The starting design is a 119-residue nanobody that lies against a TfoX N-terminal domain-containing protein, using its CDR3 loop and the neighbouring framework face. All structures and outcomes here are computed, and none has been measured.

Target sequence: MSHAAEALSDRVRERLAPVPGVTEQKMFGGHAFMLDGNMICGIMKNGALLARVGKDGYEAALALPGCQPMTMGTKTMSGFVEVDGDVLDTEMGLAQWVDRCMAFAATLPPK

Starting nanobody: EVQLVESGGGLVQPGGSLRLSCAASGFILYRDVMSWVRQAPGKGLEWIGRIKTDGSTEYNPSLQSLVTISRDNSKNTLYLQMNSLRAEDTATYYCARSEEDDDIGMYYWGQGTTVTVSS

Backbone model:
């Protein structure tokens, strides 16, 4: 349960390490990566990535394999997708999703 | 440093009431939309409700008769009042800082506080 999430967290942390303004914050017994106070992405307990792609990029992100809407009962988190851990097993898959999240986060004013 | 610390959980009897607290530091709580979310053992996340910057509230329709969200701006603290608790309300309860509007964003979360409803 936390093995996959912790491994994913380490890989995301390493990729974001050279980026100034990145911090981490706790989420559901896991955590999220923040750029100047704006969420980039989060690591869920089950080893999935919670990817913030924004409302404009949402439909395009959903068209990619291995992701689905992030839901909480009857509510859908608009602008967020849940990315299956197996998509992220390759460095290319990880990089593509982390870079997509960073591209959106970079459009937001610092908080 | 931004932090959200939930508290007030514990063991409660069916039919009982409980008020959970979420102490915020590092930001001004009433400037953001704040949500409560829970996760029962072995289940997915369930959105409970939110309080918007203007103080209005919105609730999950299946829970709205049981819960009330409020805040105390002088204490920078969010509250969840739960009444008529049932065994199915056993869960870990989280508060979350959200973006405005339709985004039920969860970019700031605490560790949660556990509520067990049992005789």
């Amino acid at each position: 349960m936390s093995h996959a999430a912790e491994a994913l967290s380490d890989r995301v942390r390493e990729r974001l390490a050279p980026v100034p303004g990145v911090t981490e914050q706790k989420m559901f017994g896991g955590h999220a990566f923040m750029l100047d106070g704006n969420m980039i992405c989060g690591i869920m307990k089950n080893g999935a990535l919670l990817a913030r792609v924004g409302k404009d990029g949402y439909e395009a992100a959903l068209a990619l394999p291995g992701c689905q809407p992030m839901t909480m009962g009857t509510k859908t988190m608009s602008g967020f997708v849940e990315v299956d851990g197996d998509v992220l097993d390759t460095e290319m898959g990880l990089a593509q999703w982390v870079d997509r999240c960073m591209a959106f986060a970079a459009t937001l004013p610092p908080k | 440093e931004v932090q959200l610390v939930e508290s007030g959980g514990g063991l409660v009897q069916p039919g009982g009431s409980l008020r959970l607290s979420c102490a915020a530091s590092g930001f001004i709580l009433y400037r953001d939309v704040m949500s409560w979310v829970r996760q029962a053992p072995g289940k997915g996340l369930e959105w409970i409700g939110r309080i918007k910057t203007d103080g209005s509230t919105e609730y999950n329709p299946s829970l709205q008769s049981l819960v009330t969200i409020s805040r105390d701006n002088s204490k920078n603290t969010l509250y969840l009042q739960m009444n008529s608790l049932r065994a199915e309300d056993t869960a870990t309860y989280y508060c979350a800082r959200s973006e405005e509007d339709d985004d039920i964003g969860m970019y700031y979360w605490g560790q949660g506080t556990t509520v067990t409803v049992s005789s």

Numbering is sequential along each chain, not by an antibody scheme. The binder's Val37, Leu45, Tyr94, Met106 and Trp109 cover a hydrophobic patch formed by target Phe28, Met72 and Met77. Target Lys75 rests against binder Trp47 and Ile104 and pairs with Glu58, with the like-charged Arg50 nearby. Binder Glu99 forms salt bridges with target Arg52 and Lys111, while Tyr107 lies on target Met34 and Met39. This is the first template, the best design so far on which new mutations are made.

Asp103→Trp/Ile104→Gln ranks worse than the template. Binder Asp103 only grazes target Lys55 and Ser78, whereas Ile104 leans on target Lys75. The mutant cannot be placed reliably, so the cause is uncertain: it gives up both a negative charge near a lysine and a nonpolar contact.

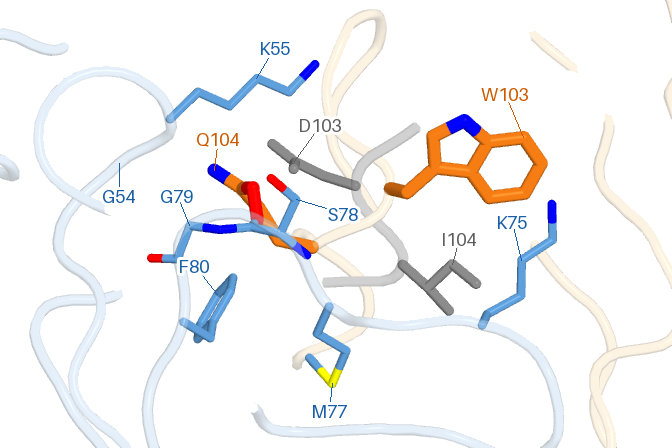
Asp103→Trp/Ile104→Gln near target Lys55, Lys75 and Ser78, with old side chains gray, new ones orange and target residues blue. These views use one predicted model apiece and draw its polar contacts as dashes; some don't hold up in repeat predictions, and the text doesn't count them.

Ile104→Leu/Tyr107→Asp is predicted to stabilize the complex. Leu104 keeps the contact with target Lys75, while position 107 trades target Met34 and Met39 for a salt bridge to Lys111. Binder Asp101 also pairs with target Lys55 and Asp103 settles on target Ser78, although Glu99 loses its bridge to target Arg52. An acid plausibly suits this basic region, but the mutations are not tested separately. Both are carried into the new template.

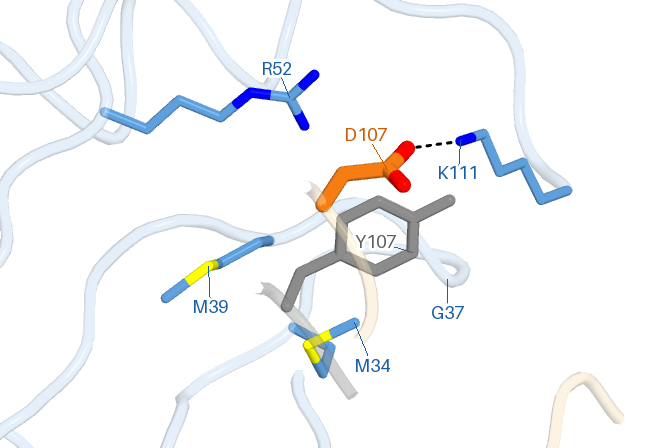
Tyr107→Asp among target Met34, Met39, Arg52 and Lys111.

With Arg97→His/Leu104→Ile, computed binding goes down. His97 removes a positive charge from beside target Lys111, and Ile104 touches target Met72 and Met77 as well as Lys75. Both changes look favorable locally, so the cost may lie elsewhere: binder Asp101 loses target Lys55, and Tyr108 leaves target Met27.

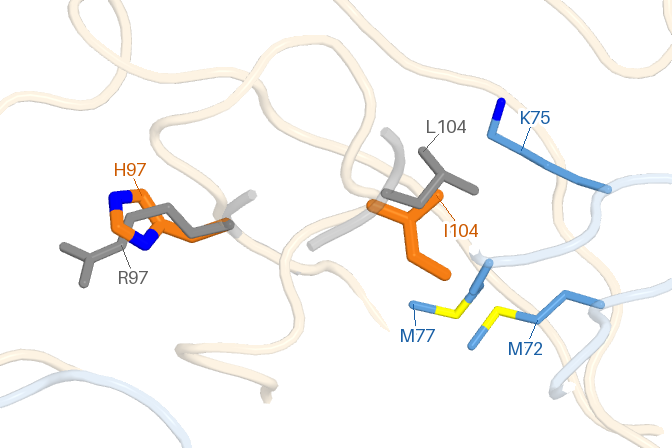
Arg97→His/Leu104→Ile with target Met72, Lys75 and Met77, the old binder superposed on the new pose.

Asp103→Thr/Asp107→Trp is expected to reduce affinity sharply. In the template, Asp103 hydrogen-bonds to target Ser78 and Asp107 pairs with target Lys111. No dependable pose emerges for the mutant, but tryptophan cannot make that salt bridge, and removing both acids probably weakens the attraction to this basic surface.

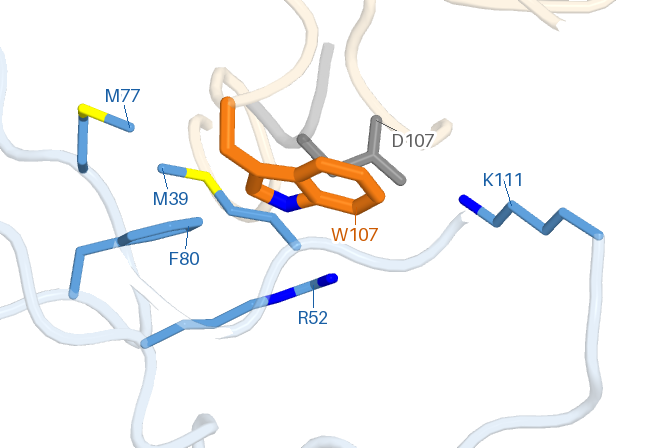
Asp107→Trp laid onto the earlier pose, beside target Met39, Arg52 and Lys111.

Met106→Phe/Tyr108→Ile ranks about the same, and the template stays. Phe106 keeps target Met72 but not Met77, and Ile108 merely brushes target Gln25 where tyrosine lay on Met27 and Met34. New contacts from binder Val37 and Leu45 to target Phe28 may offset these losses.

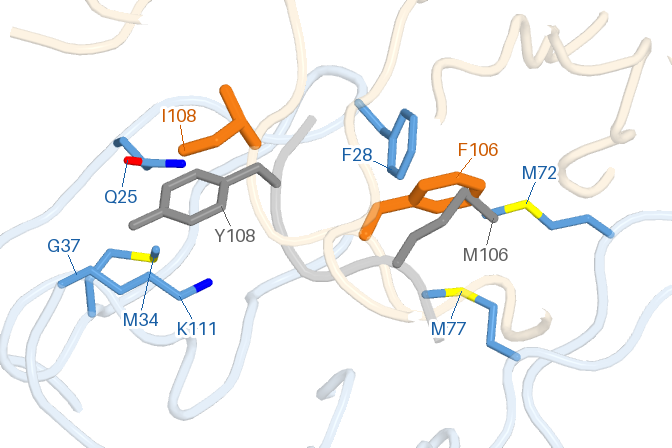
Met106→Phe/Tyr108→Ile with target Gln25, Met34, Met72 and Met77.

Ser98→Leu/Asp107→Met is predicted to be very harmful. Binder Ser98 has no lasting contact with the target, so the only direct interaction removed is the Asp107 bridge to target Lys111. A bulkier residue at 98 could also disturb the loop, though without a reliable pose that is conjecture.

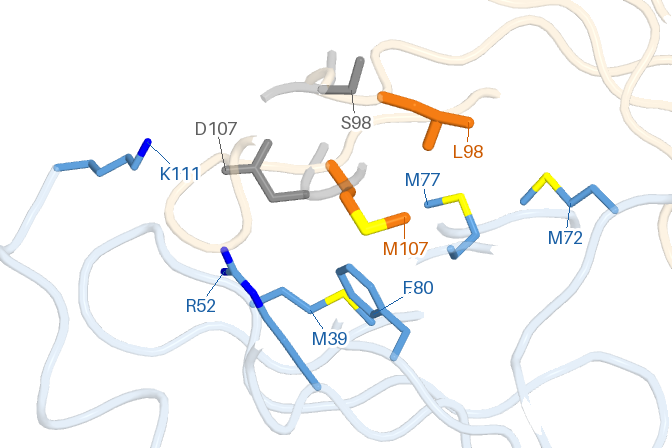
Ser98→Leu/Asp107→Met with target Met39, Arg52 and Lys111.

Glu58→Tyr/Asp102→Tyr ranks far worse. Binder Glu58 is the charge partner of target Lys75, while Asp102 has no steady partner. The mutant's placement is uncertain, but the lost salt bridge is a reasonable suspect, along with the drop in negative charge.

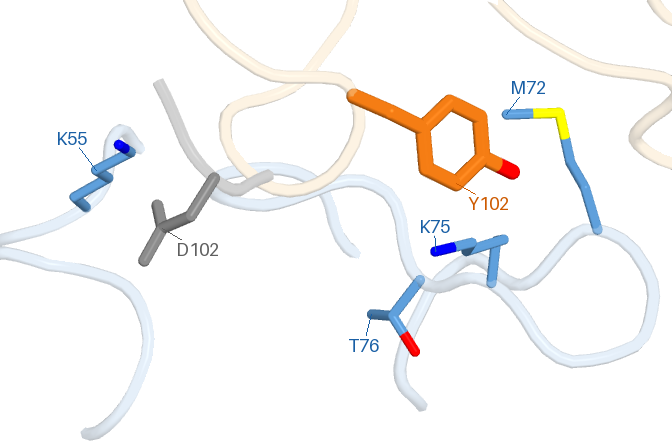
Asp102→Tyr laid onto the earlier pose, with target Lys55, Lys75 and Thr76.

Leu104→Ile/Asp107→Met is predicted to destabilize the complex. Ile104 here lets go of target Lys75, and Met107 rests against target Arg52 in place of the bridge to Lys111. Binder Asp101 also parts from target Lys55. The new nonpolar contact apparently does not repay these losses.

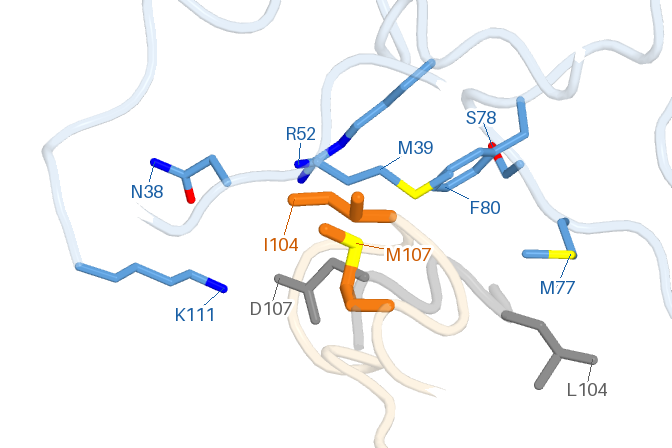
Leu104→Ile/Asp107→Met with target Arg52, Met77 and Lys111.

Computed binding falls steeply with Glu58→Gln/Asp101→Tyr. These binder acids pair with target Lys75 and Lys55, respectively, and the mutant finds no convincing pose. Glutamine keeps roughly the shape of glutamate without its charge, which suggests an electrostatic loss, although the tyrosine could equally be responsible.

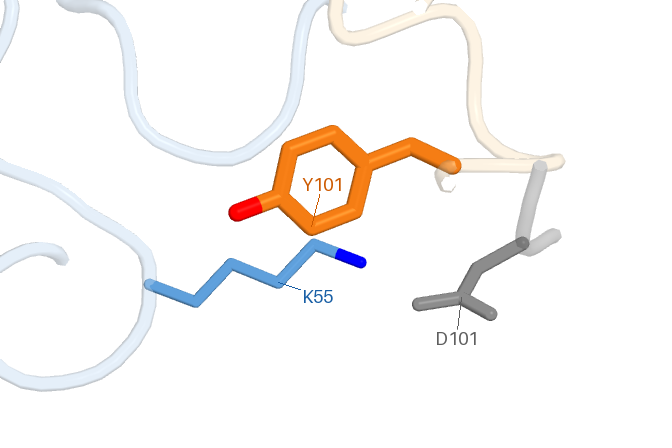
Asp101→Tyr beside target Lys55.

Arg97→Leu/Leu104→Gln is expected to reduce affinity. Neither new side chain holds on to the target, so the like charge near target Lys111 goes, but so does the packing on Lys75. Binder Asp101 and Trp109 also lose target Lys55 and Met72, respectively. Any relief of repulsion seems to be outweighed.

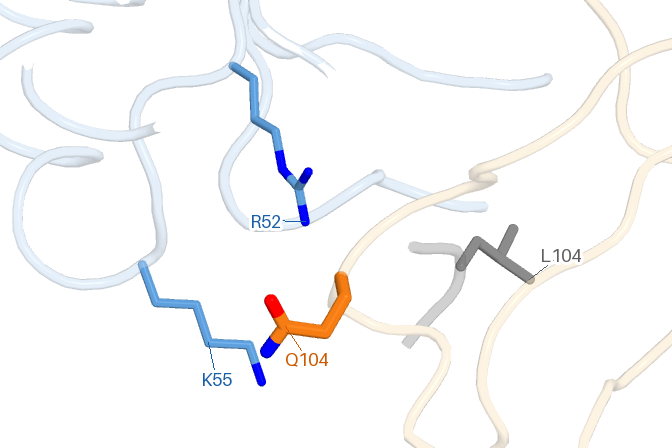
Leu104→Gln with target Arg52 and Lys55, the old binder superposed on the new pose.

Asp103→Arg/Leu104→Thr is predicted to destabilize the complex severely. The template uses these positions to engage target Ser78 and Lys75, and the mutant has no trustworthy pose. Arginine probably sits badly among the target's lysines, and threonine offers less nonpolar surface than leucine.

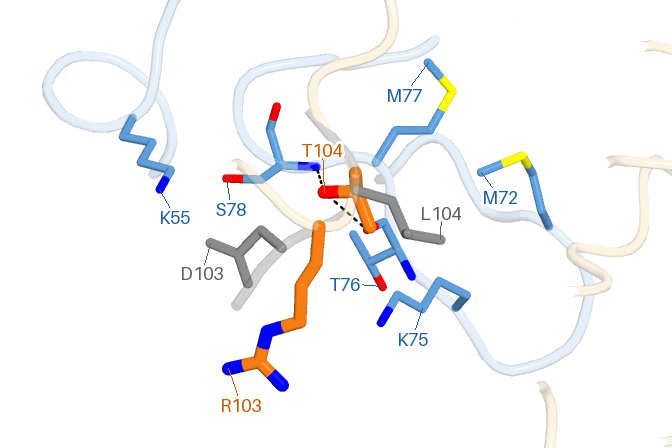
Asp103→Arg/Leu104→Thr near target Lys55, Lys75 and Ser78.

Arg97→Asn/Asp103→Ala ranks worse. It takes a positive charge away from target Lys111 but also cuts back the side chain that lies on target Ser78. That truncation may be the cost, though the pose is too uncertain to tell.

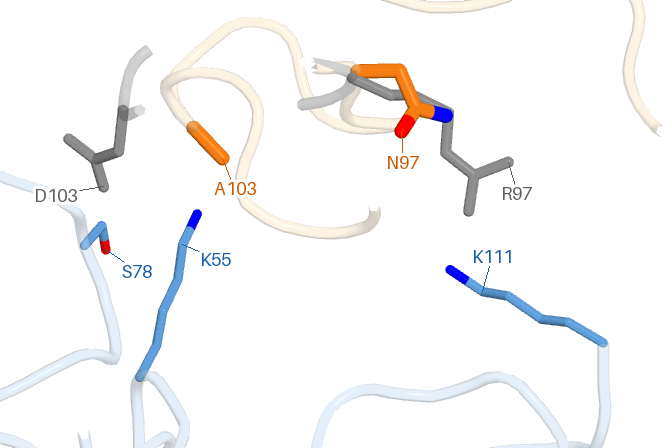
Arg97→Asn/Asp103→Ala laid onto the earlier pose, with target Lys55, Ser78 and Lys111.

For Arg97→Trp/Asp107→Asn, computed binding goes down. Both original residues lie near target Lys111, the arginine as a like charge and the aspartate as its partner. Asparagine preserves size but not charge, so the lost bridge is a plausible cause, though the mutant cannot be placed well enough to exclude the tryptophan's bulk.

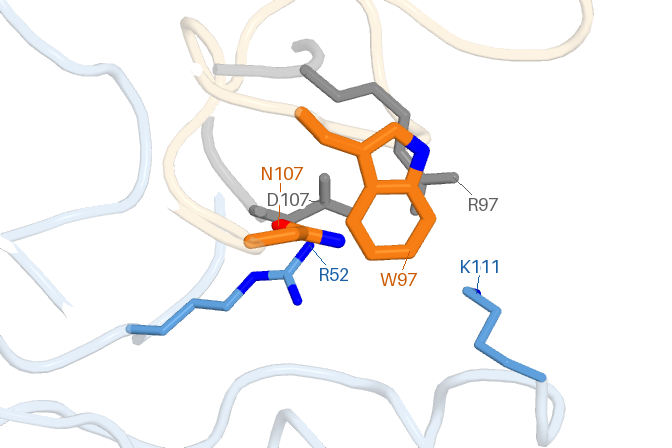
Arg97→Trp/Asp107→Asn with target Arg52 and Lys111.

Glu99→Tyr/Tyr108→Asp is predicted to be harmful. Binder Glu99 only skims target Arg52 in the template, but Tyr108 covers target Met27 and Met34, and neither replacement makes a stable contact. The backbone hydrogen bond from binder Gly110 to target Phe28 goes too. An acid is probably a poor match for those methionines, however basic their surroundings.

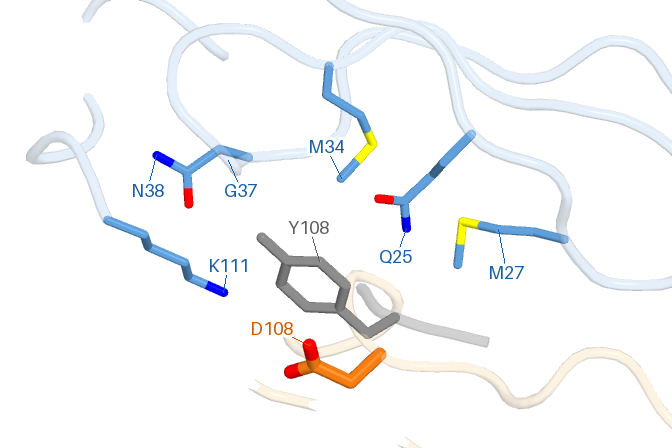
Tyr108→Asp with target Gln25, Met27 and Met34.

Asp101→Tyr/Asp107→Lys ranks far below the template. It removes the partners of target Lys55 and Lys111, and no reliable pose results. In the template's arrangement, the new lysine would presumably turn attraction to target Lys111 into repulsion.

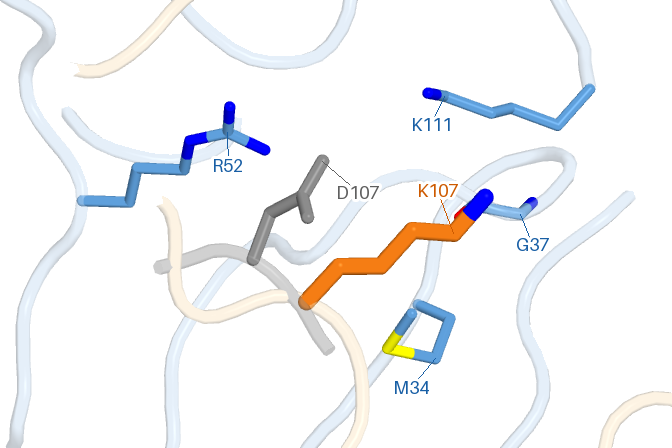
Asp107→Lys with target Met34, Arg52 and Lys111.

Arg97→Tyr/Tyr108→Trp is expected to lower affinity. The like charge near target Lys111 disappears, and a larger ring replaces the tyrosine on target Met27 and Met34. With the mutant's position unresolved, the contacts do not explain the result.

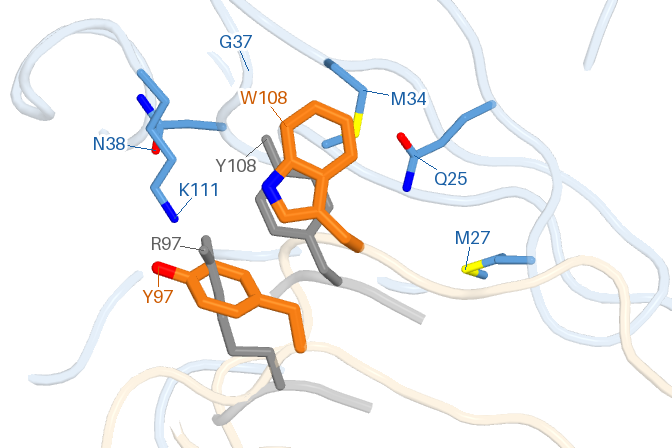
Arg97→Tyr/Tyr108→Trp with target Met27, Met34 and Lys111.

Leu104→Gln/Met106→Ile ranks worse. Gln104 releases target Lys75, and Ile106 holds target Met72 but not Met77. The salt bridges from binder Glu58 and Asp101 to target Lys75 and Lys55 also vanish, suggesting that the loosening spreads beyond the mutated sites.

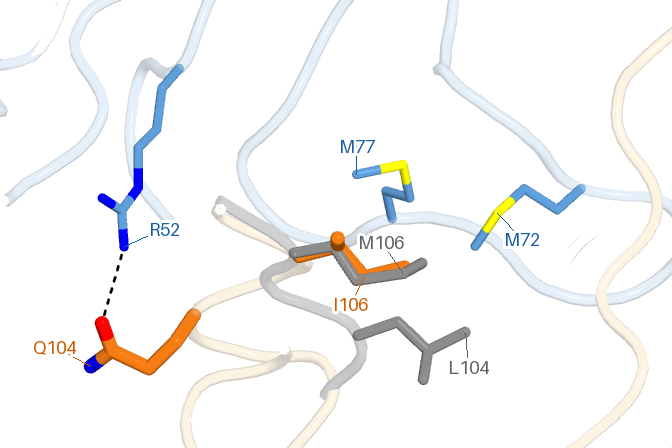
Leu104→Gln/Met106→Ile with target Arg52, Met72 and Met77, the old binder superposed on the new pose.

Asp103→Asn/Asp107→Tyr is predicted to destabilize the complex. Tyr107 spreads over target Gln25, Met27, Met34 and Met39 but gives up the bridge to Lys111, and Asn103 leaves target Ser78. The binder shifts, and its Val37 and Leu45 lose contacts around target Met70, Met72 and Gly73. Broad aromatic packing does not appear to compensate.

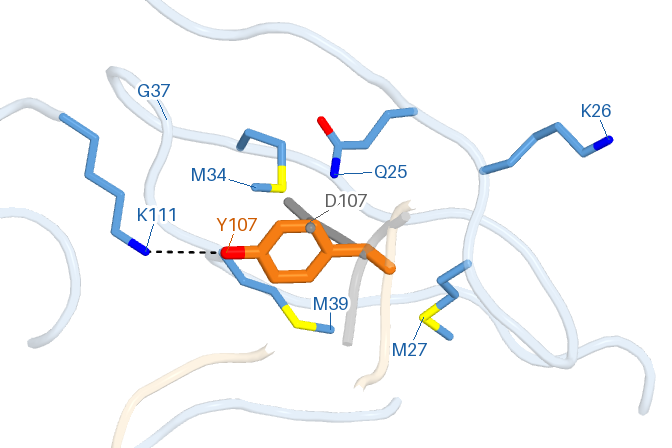
Asp107→Tyr with target Gln25, Met27, Met34, Met39 and Lys111, the old binder superposed on the new pose.

Ile28→Thr/Ser98→Glu is expected to enhance affinity greatly. Neither binder position has a steady target contact before or after, so the effect looks indirect. Binder Glu99 regains its bridge to target Arg52 and the Val2 backbone hydrogen-bonds to target Gln25, while some framework contacts with target Met70 and Met72 go. Glu98 may improve the overall charge match, and Thr28 may influence the nearby N-terminus, but the contacts do not account for so large a gain or assign it to either mutation. Both are kept.

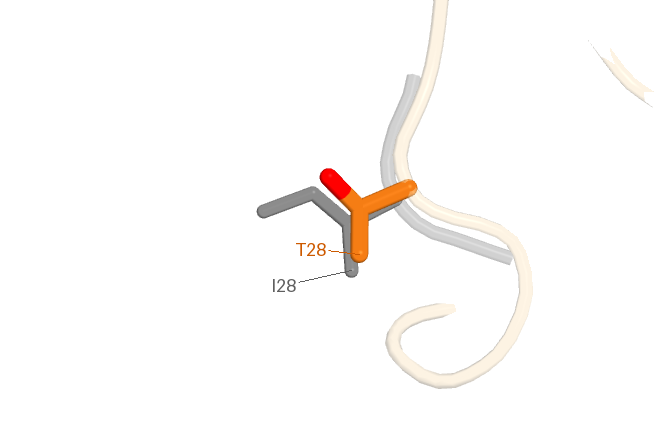
Ile28→Thr on the binder, with no target residue close enough to be drawn.

This is the best design of the run, carrying Ile28→Thr/Ser98→Glu/Ile104→Leu/Tyr107→Asp. It ranks far better than the start, and its interface is predicted with moderate confidence.

Final nanobody: EVQLVESGGGLVQPGGSLRLSCAASGFTLYRDVMSWVRQAPGKGLEWIGRIKTDGSTEYNPSLQSLVTISRDNSKNTLYLQMNSLRAEDTATYYCAREEEDDDLGMDYWGQGTTVTVSS

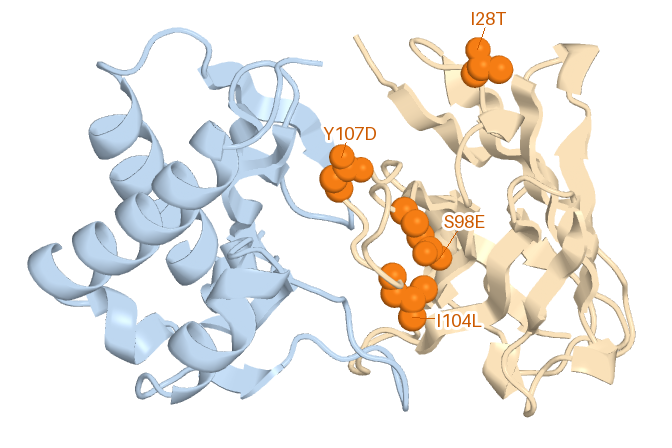
The final complex, with the target pale blue, the binder pale orange and the side chains that differ from the start as orange spheres.

The predictions favor a binder with a hydrophobic centre and an acidic rim. In the centre, binder Val37, Leu45, Trp47, Tyr94, Met106 and Trp109 cover target Phe28, Met72 and Met77. Leucine at 104 lies against target Met72 and Lys75, and tyrosine at 108 against target Met27 and Met34. There is some latitude here, since phenylalanine at 106 together with isoleucine at 108 is predicted to be harmless.

On the rim, they favor Glu58 for target Lys75, Glu99 for target Arg52 and Lys111, Asp107 for target Lys111, and Asp103 against target Ser78. Binder Thr28 and Glu98 are favored as a pair, and Asp101 seems worth keeping, although its bridge to target Lys55 is not among the final contacts.

The things to avoid are neutralizing or reversing these acids, putting a polar residue at 104, and putting an acid at 108. Replacing binder Arg97 never improves a design, despite its closeness to target Lys111. Because every design changes two positions, these preferences rest on recurring patterns, and the best supported is that every design giving up Asp107 ranks below its template.